Target, phosphoheptose isomerase from Myxococcia: MTDFERFTAKYYDDLIDTIRRLDRRALRPVLDVLMTVAERGSTLWIAGNGGSAALADHTACEISKGTHANSEPPIHAVSLTANGPMMTALANDVAYDQVFSRQLEFYLDEGDALLFVSTSGNSPNVLEACRYARKCKAPTIAFVGYQGGELAHLADHVVHAEVDNCGIAEDVLQSVMHVLTQYIEAKRKGGLG

Starting binder, a nanobody (VHH) of 121 residues: EVQLVESGGGLVQPGGSLRLSCAASGSSISRYVNAWYRQAPGKGRELVAGIREDGKTFYADSVKGRFTISRDNAKNTLYLQMNSLRPEDTAVYYCAFKIYEVLGGPPIKYWGQGTLVTVSS

Structure prediction before any mutation:
Amino acid sequence: MTDFERFTAKYYDDLIDTIRRLDRRALRPVLDVLMTVAERGSTLWIAGNGGSAALADHTACEISKGTHANSEPPIHAVSLTANGPMMTALANDVAYDQVFSRQLEFYLDEGDALLFVSTSGNSPNVLEACRYARKCKAPTIAFVGYQGGELAHLADHVVHAEVDNCGIAEDVLQSVMHVLTQYIEAKRKGGLG
Amino acid sequence: EVQLVESGGGLVQPGGSLRLSCAASGSSISRYVNAWYRQAPGKGRELVAGIREDGKTFYADSVKGRFTISRDNAKNTLYLQMNSLRPEDTAVYYCAFKIYEVLGGPPIKYWGQGTLVTVSS
Repeated sequence: MTDFERFTAKYYDDLIDTIRRLDRRALRPVLDVLMTVAERGSTLWIAGNGGSAALADHTACEISKGTHANSEPPIHAVSLTANGPMMTALANDVAYDQVFSRQLEFYLDEGDALLFVSTSGNSPNVLEACRYARKCKAPTIAFVGYQGGELAHLADHVVHAEVDNCGIAEDVLQSVMHVLTQYIEAKRKGGLG
Repeated sequence: EVQLVESGGGLVQPGGSLRLSCAASGSSISRYVNAWYRQAPGKGRELVAGIREDGKTFYADSVKGRFTISRDNAKNTLYLQMNSLRPEDTAVYYCAFKIYEVLGGPPIKYWGQGTLVTVSS
């Protein structure tokens, strides 16, 4: 077995182990928040950095488009990283630590909820936004990896991919988004046996 | 441009009723999530009731069973029937319309100027 084959075997073994250790009970509160947002016609705001920004953008798409079925309106999810001019303006004119919290000052309404994706759980701009959302009494969800960071203690609901690998954490956390959106779509279509 | 004008506020005794109206112009009311908010003196703005794009209604717990939200698409008007009014319902009531023009994008919101409801003996 080559070094490459040994590396890929270990990577996928660690991924499978992380999935097996994931506390699936943590998914129910997340589902409940999503369904409450849907019932109210409110907005789910999603934020993350780097690869977690890509997850945030993808999750917004999946929740909005992927839960649309029949005459049900989409569950409205919006990524705070999707507007590049807004991100750069806030980073330049205010502070990078406030790029998400300042957008919530503009947009957040009663009935809205937050989903934060941060594998470290320690990104200052995510923590600031979580503190702001909690001050406004908006429900907060954290998707975290590694040891969960400060975010795992600050958010109302936590999904924790417990692994010391950013890529594996992101893969597992993205799979949770797919599980939730596929479940909601199936329920809305009447397709669960 | 959407414009919203509330009416129907006033002074009423506890246990009484009022019907608020929100006349909309510039776009069809049925394109929006329609909602009533209220703001009591010294308090933050509170969601009271709403109608989703699909016509389903929702209510804050504090008003369930007492308030009824409805709309008349032909008149382009949103209503709030408020029964069994209590002193704690005293507030400025605002109608708001919200639309998501881009899937996954932020909503655009329009607000009325508000109408005062006072519940006191």

The site comprises a target loop around Gly41, helix residues Ala38 to Arg40, a loop from Ser71 to His76, and strand residues Thr43, Trp45 and Val78, with Tyr107 and the acidic Asp109 and Glu110 alongside. The nanobody engages it mainly through CDR2 and CDR3. Residues are numbered sequentially along each chain, not by an antibody scheme. All structures and binding effects described here are computed, not measured. Each step tests a mutation against the baseline, the best design up to that point.

The first step puts tryptophan in place of Gly105 in CDR3 and is predicted to be beneficial. The glycine only grazes target Val78, whereas the indole packs against target Asn83. Neighboring contacts shift too: binder Leu47 trades its backbone hydrogen bond to target Glu110 for packing on Arg40, and binder Phe58 reaches target Glu39. The gain may come from the added surface or from this resettling. Trp105 joins the baseline.

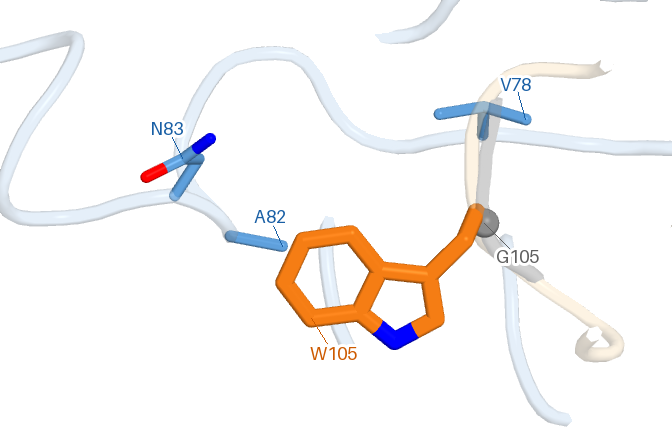
Tryptophan in place of Gly105 near target Val78, Ala82 and Asn83, with the old side chain gray, the new one orange and target residues blue. Each close-up shows one of several predicted models, with close polar atoms joined by dashes; some don't hold up in repeat predictions, and the text doesn't count them.

Phenylalanine in place of Pro107, also in CDR3, ranks far worse. The proline rests on target Trp45, but the variant yields no reliable binding pose. Proline is compact and restricts the backbone, so a larger, rotatable ring may crowd the contact or loosen the loop. Pro107 stays.

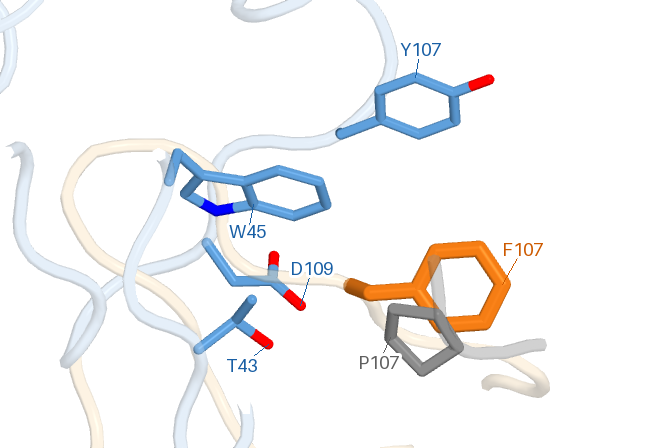
Phenylalanine in place of Pro107, laid onto the baseline pose, with target Thr43, Trp45, Tyr107 and Asp109.

Tyrosine in place of Pro107 likewise comes out far behind in the prediction. The proline's contact with target Trp45 again gives way to a complex that cannot be placed with confidence. Adding a hydroxyl does not rescue an aromatic ring here, which suggests a problem of size or backbone shape.

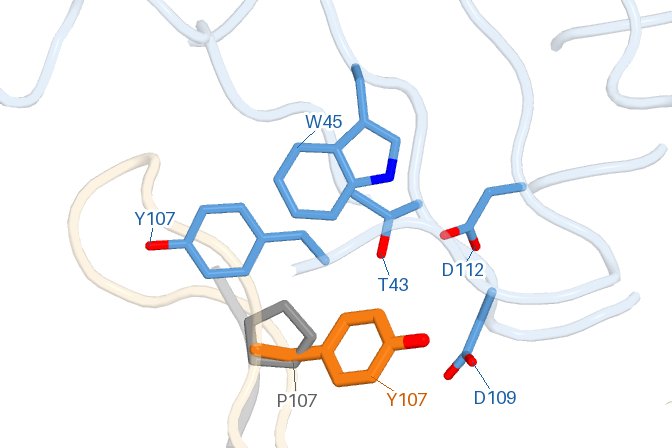
Tyrosine in place of Pro107, laid onto the baseline pose, with target Thr43, Trp45, Tyr107, Asp109 and Asp112.

In CDR2, leucine in place of Glu53 is expected to reduce affinity sharply. The glutamate lies against target Pro73 and hydrogen-bonds to target His76, while the variant has no dependable pose. Leucine could supply nonpolar surface but cannot accept a hydrogen bond, so the polar link to the histidine probably matters. The baseline keeps Glu53.

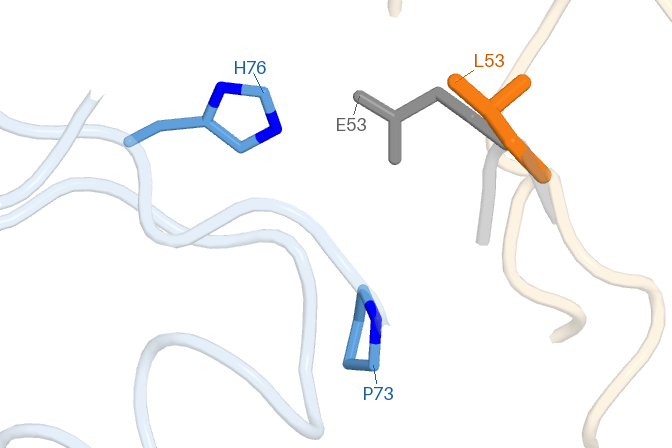
Leucine in place of Glu53, beside target Pro73 and His76.

With tryptophan in place of Phe58 in CDR2, the design ranks better. Both rings pack on target Glu39 and Arg40, and elsewhere the binder gives up the contact of Leu47 with target Arg40 and a hydrogen bond from Lys109 to the backbone of target Tyr107. The contacts alone therefore do not explain the gain, although the broader indole may cover the aliphatic parts of the two target side chains more fully. Trp58 is carried forward.

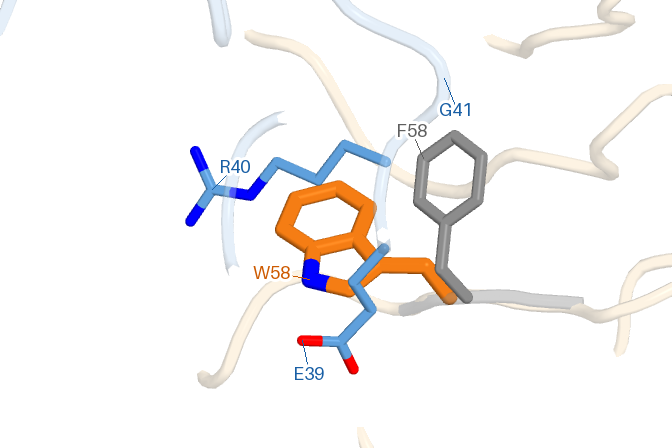
Tryptophan in place of Phe58, beside target Glu39, Arg40 and Gly41.

Glutamate in place of Trp105 is predicted to be neutral. Packing on target Asn83 disappears, and the glutamate merely brushes target Val78. Since two such different side chains perform alike, the Asn83 contact appears dispensable, and the earlier gain may owe more to replacing a flexible glycine than to the indole itself. The baseline retains Trp105.

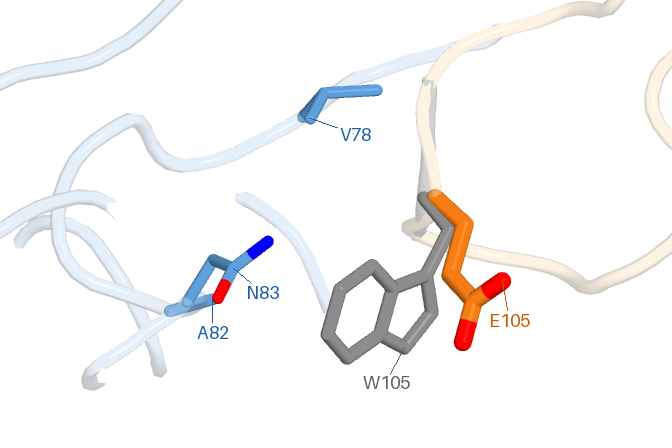
Glutamate in place of Trp105, near target Val78, Ala82 and Asn83.

Arginine in place of Tyr100 in CDR3 is predicted to be strongly deleterious. The tyrosine packs on target His76 and hydrogen-bonds to target Thr43 and the backbone of Gly41. With arginine, no credible pose emerges. A flexible, charged chain is presumably a poor substitute for a rigid ring that holds its hydroxyl in position, and Tyr100 remains.

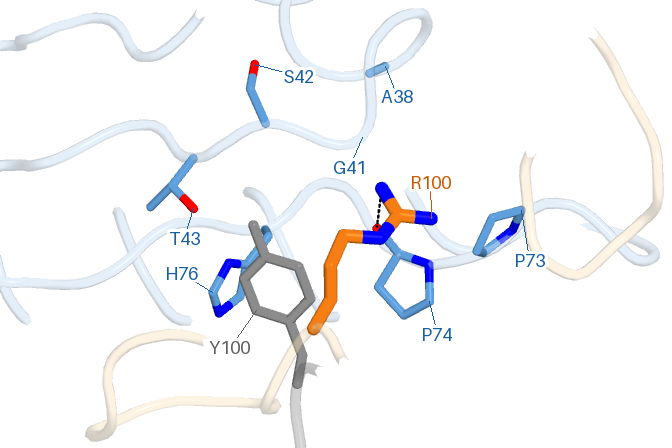
Arginine in place of Tyr100, with target residues including Gly41, Thr43, Pro74 and His76.

The next step, aspartate in place of Val33 in CDR1, ranks far worse. Valine sits against target Gly41, and the aspartate variant does not settle into a trustworthy pose. A short carboxylate facing this stretch of backbone would likely lose water without finding a suitable partner. The mutation is not adopted.

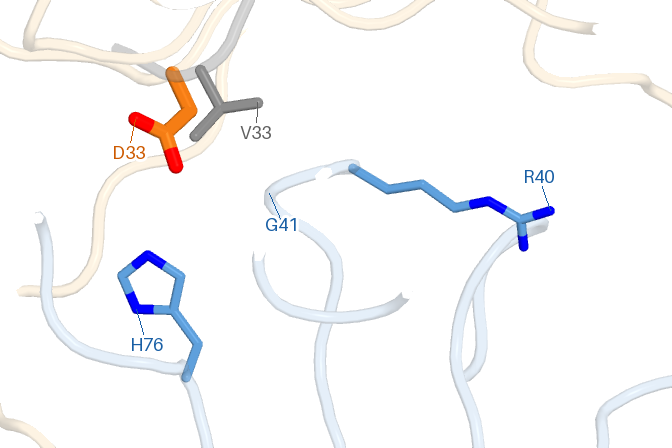
Aspartate in place of Val33, near target Arg40, Gly41 and His76.

Lysine in place of Pro107 is expected to reduce affinity greatly. Where the proline meets target Trp45, the lysine variant gives no pose firm enough to interpret. Aromatic and flexible cationic replacements now fare alike, which points to the proline's small size or backbone constraint as the useful property.

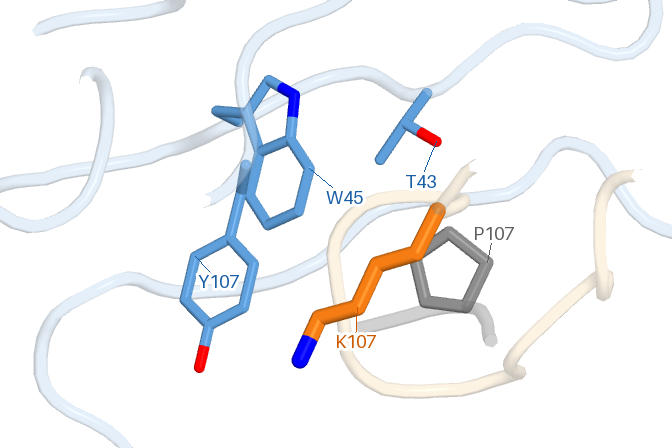
Lysine in place of Pro107, laid onto the baseline pose, with target Thr43, Trp45 and Tyr107.

A design with asparagine in place of Arg52 in CDR2 comes out far behind in the prediction. The arginine forms a salt bridge with target Glu72, hydrogen-bonds to the backbone of Ala38 and packs on Glu39, Gly41 and Pro73. Asparagine keeps only a glancing contact with target Glu39, and the bond from binder Glu53 to target His76 also breaks. Length and positive charge apparently outweigh any repulsion from nearby target Arg188, so Arg52 is kept.

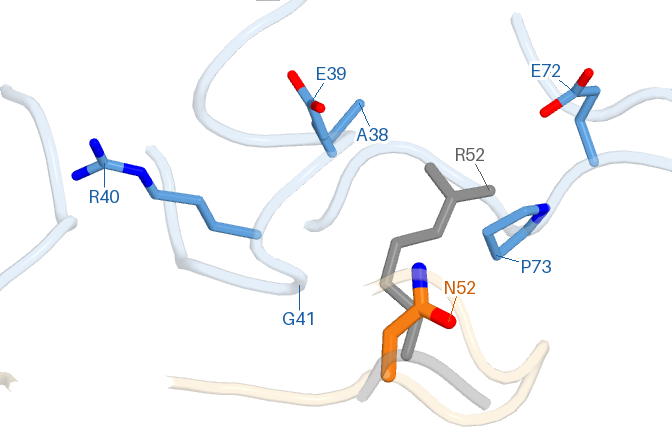
Asparagine in place of Arg52, with target Ala38, Glu39, Arg40, Gly41, Glu72 and Pro73.

Threonine in place of Tyr100 is predicted to be highly deleterious. It forms a hydrogen bond to target His76, but loses the ring's packing on that residue and the bonds to target Thr43 and Gly41. A hydroxyl alone is evidently insufficient, probably because threonine holds it too close to the binder backbone to reach the tyrosine's partners.

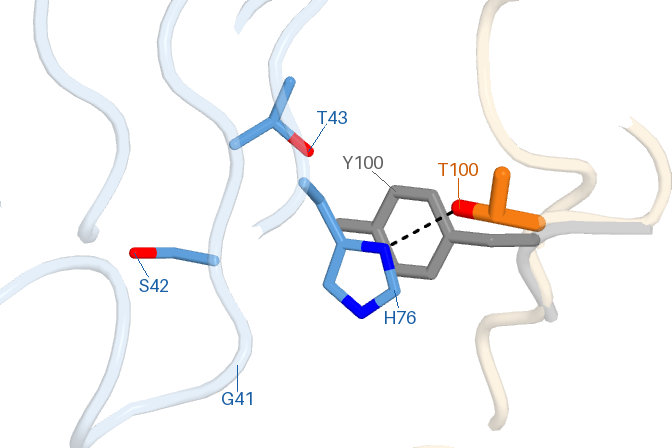
Threonine in place of Tyr100, beside target Gly41, Ser42, Thr43 and His76.

Arginine in place of Lys109 in CDR3 ranks about level with the baseline. Both residues form a salt bridge with target Asp109. The arginine also packs against it and hydrogen-bonds to the backbone of target Phe106 and Tyr107, yet these additions bring no predicted advantage. The shared positive charge may be what counts, and Lys109 stays.

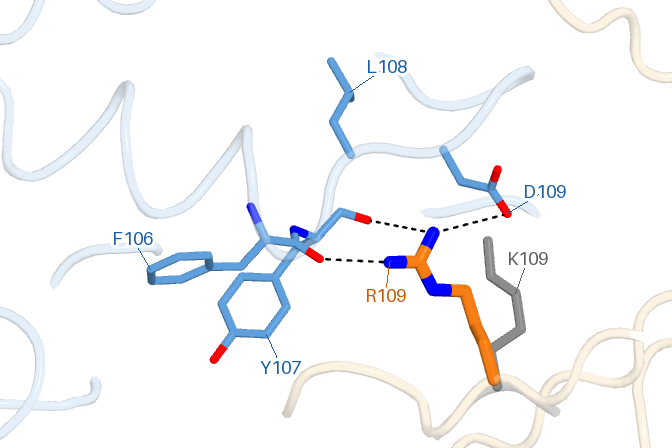
Arginine in place of Lys109, with target Phe106, Tyr107, Leu108 and Asp109.

For valine in place of Gly104 in CDR3, the prediction is a large loss of affinity. The glycine skims target Ser64, Ala77, Val78 and Ser79, whereas the variant cannot be docked convincingly. Light contact need not mean spare room: the loop may pass too close to the target for a branched side chain, or need a conformation that favors glycine. Gly104 is retained.

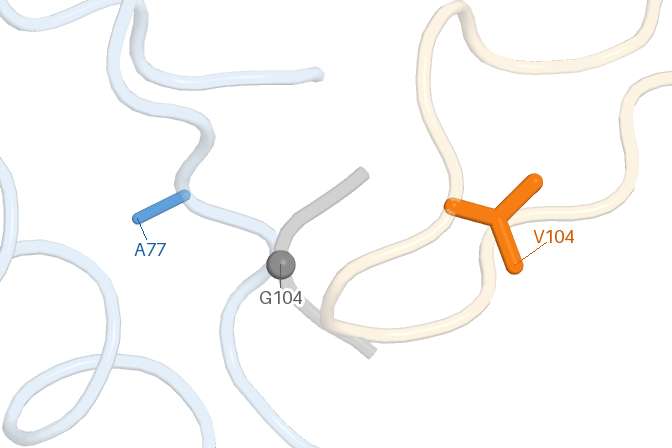
Valine in place of Gly104, laid onto the baseline pose, next to target Ala77.

Threonine in place of Pro106 in CDR3 ranks much worse. Proline packs among target Trp45, Val78 and Tyr107, and threonine keeps the aromatic partners but loses Val78. Binder Tyr100 picks up Val78 while losing its bond to target Gly41, and framework Tyr37 disengages from target Asp109. The nonpolar proline ring seems both to fit this hydrophobic patch and to keep other contacts aligned, and it stays in the baseline.

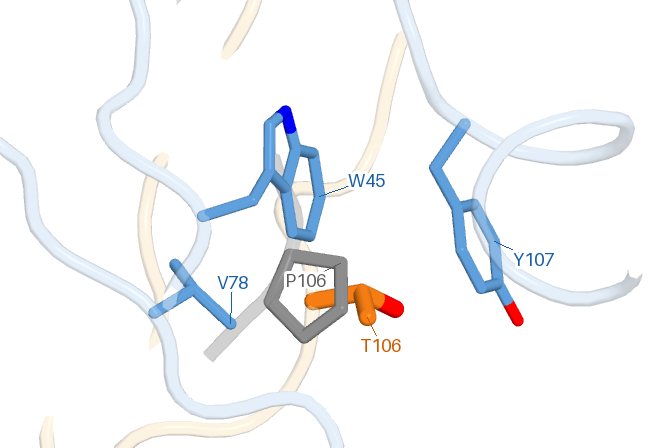
Threonine in place of Pro106, against target Trp45, Val78 and Tyr107.

Glutamine in place of Val33 is expected to enhance affinity. It preserves the packing on target Gly41 and adds a hydrogen bond to that residue's backbone. Binder Trp58 also gains a bond to the backbone of target Arg40, while binder Arg52 leaves Gly41 and no longer lies near target Arg188. Unlike aspartate, the longer, neutral amide can donate a hydrogen bond without bringing a charge into the interface, which plausibly explains the difference. Gln33 enters the baseline.

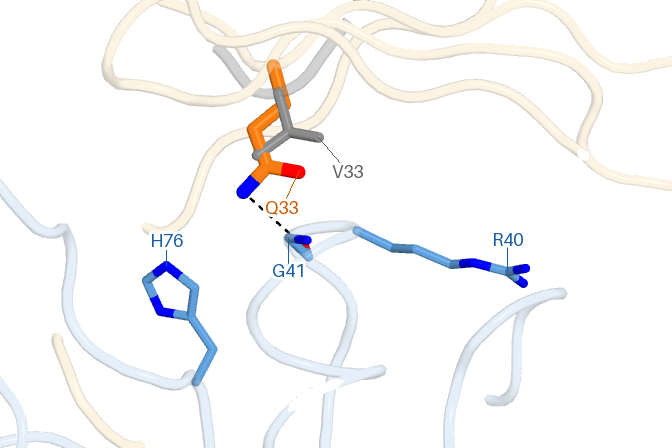
Glutamine in place of Val33, near target Arg40, Gly41 and His76.

With valine in place of Tyr100, the design falls far behind in the prediction. Valine still packs on target His76 but cannot make the tyrosine's hydrogen bond to target Thr43. Taken with the arginine and threonine variants, this suggests that the position needs ring packing and a well-placed hydroxyl together. Tyr100 is kept.

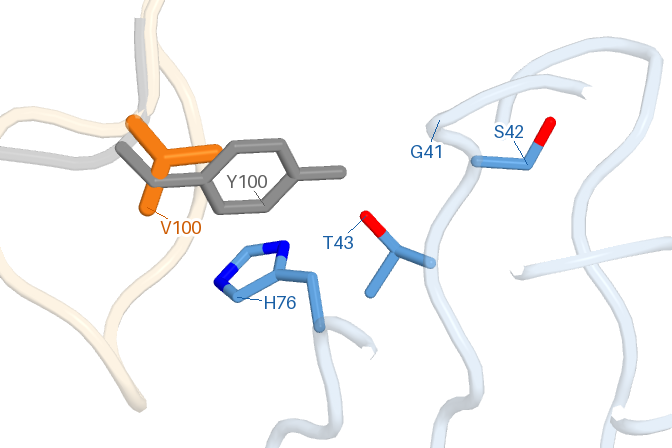
Valine in place of Tyr100, beside target Gly41, Ser42, Thr43 and His76.

Arginine in place of Gln33 is predicted to be markedly deleterious. It packs on target Gly41 but lacks the glutamine's backbone hydrogen bond. Binder Lys98 exchanges its own bond to Gly41 for a salt bridge with target Asp109, and binder Glu53 loses its bond to target His76. The bulky cation appears to disturb the surrounding polar network. As aspartate also does poorly, the position seems to prefer an uncharged residue, and Gln33 remains.

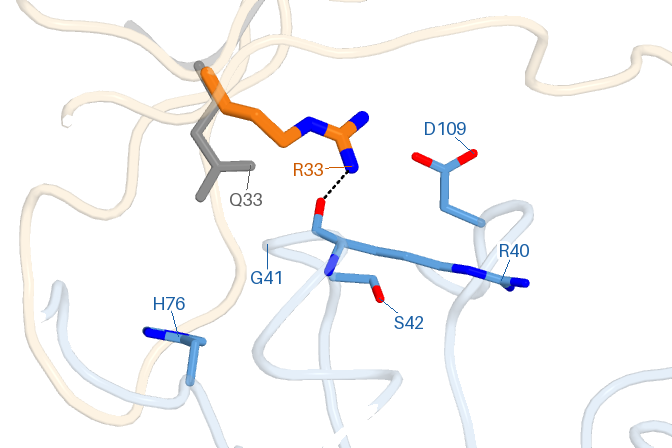
Arginine in place of Gln33, with target Arg40, Gly41, Ser42, His76 and Asp109.

The best design overall carries Gln33, Trp58 and Trp105. It ranks far better than the starting nanobody, and its interface is predicted with moderate confidence.

Final binder sequence: EVQLVESGGGLVQPGGSLRLSCAASGSSISRYQNAWYRQAPGKGRELVAGIREDGKTWYADSVKGRFTISRDNAKNTLYLQMNSLRPEDTAVYYCAFKIYEVLGWPPIKYWGQGTLVTVSS

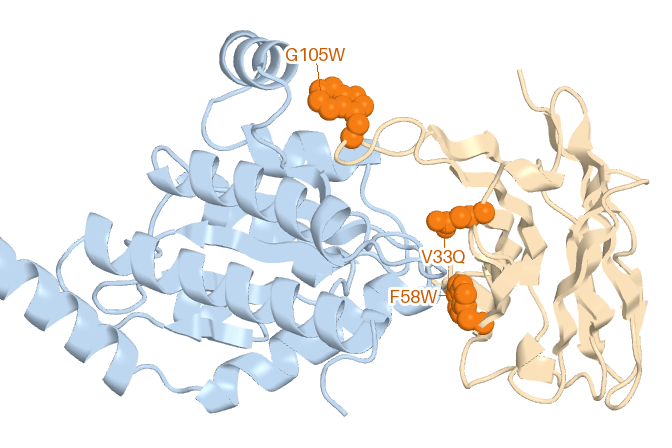
The whole final complex, with the target pale blue, the binder pale orange and the side chains that differ from the start as orange spheres.

For this target, the predictions favor a binder that satisfies the exposed backbone from Ala38 to Gly41 and the polar groups around it. On the binder, that means a neutral amide at position 33 bonding to target Gly41, alongside Lys98, and a large aromatic at 58 over target Arg40. It also means a long cation at 52 for target Glu72 and the Ala38 backbone, glutamate at 53 for target His76, and tyrosine at 100 spanning target His76 and Thr43. At the hydrophobic patch of target Trp45, Val78 and Tyr107, they favor a compact CDR3 that retains Gly104, Pro106 and Pro107, even though Pro107 no longer shows its Trp45 contact in the final model.

Binder position 105 is more permissive, with tryptophan and glutamate ranking alike, and either lysine or arginine at 109 can pair with target Asp109. The predictions argue against charge at binder position 33, a short neutral residue at 52, a nonpolar one at 53, replacing the ring at 100, adding bulk at 104 and exchanging either CDR3 proline.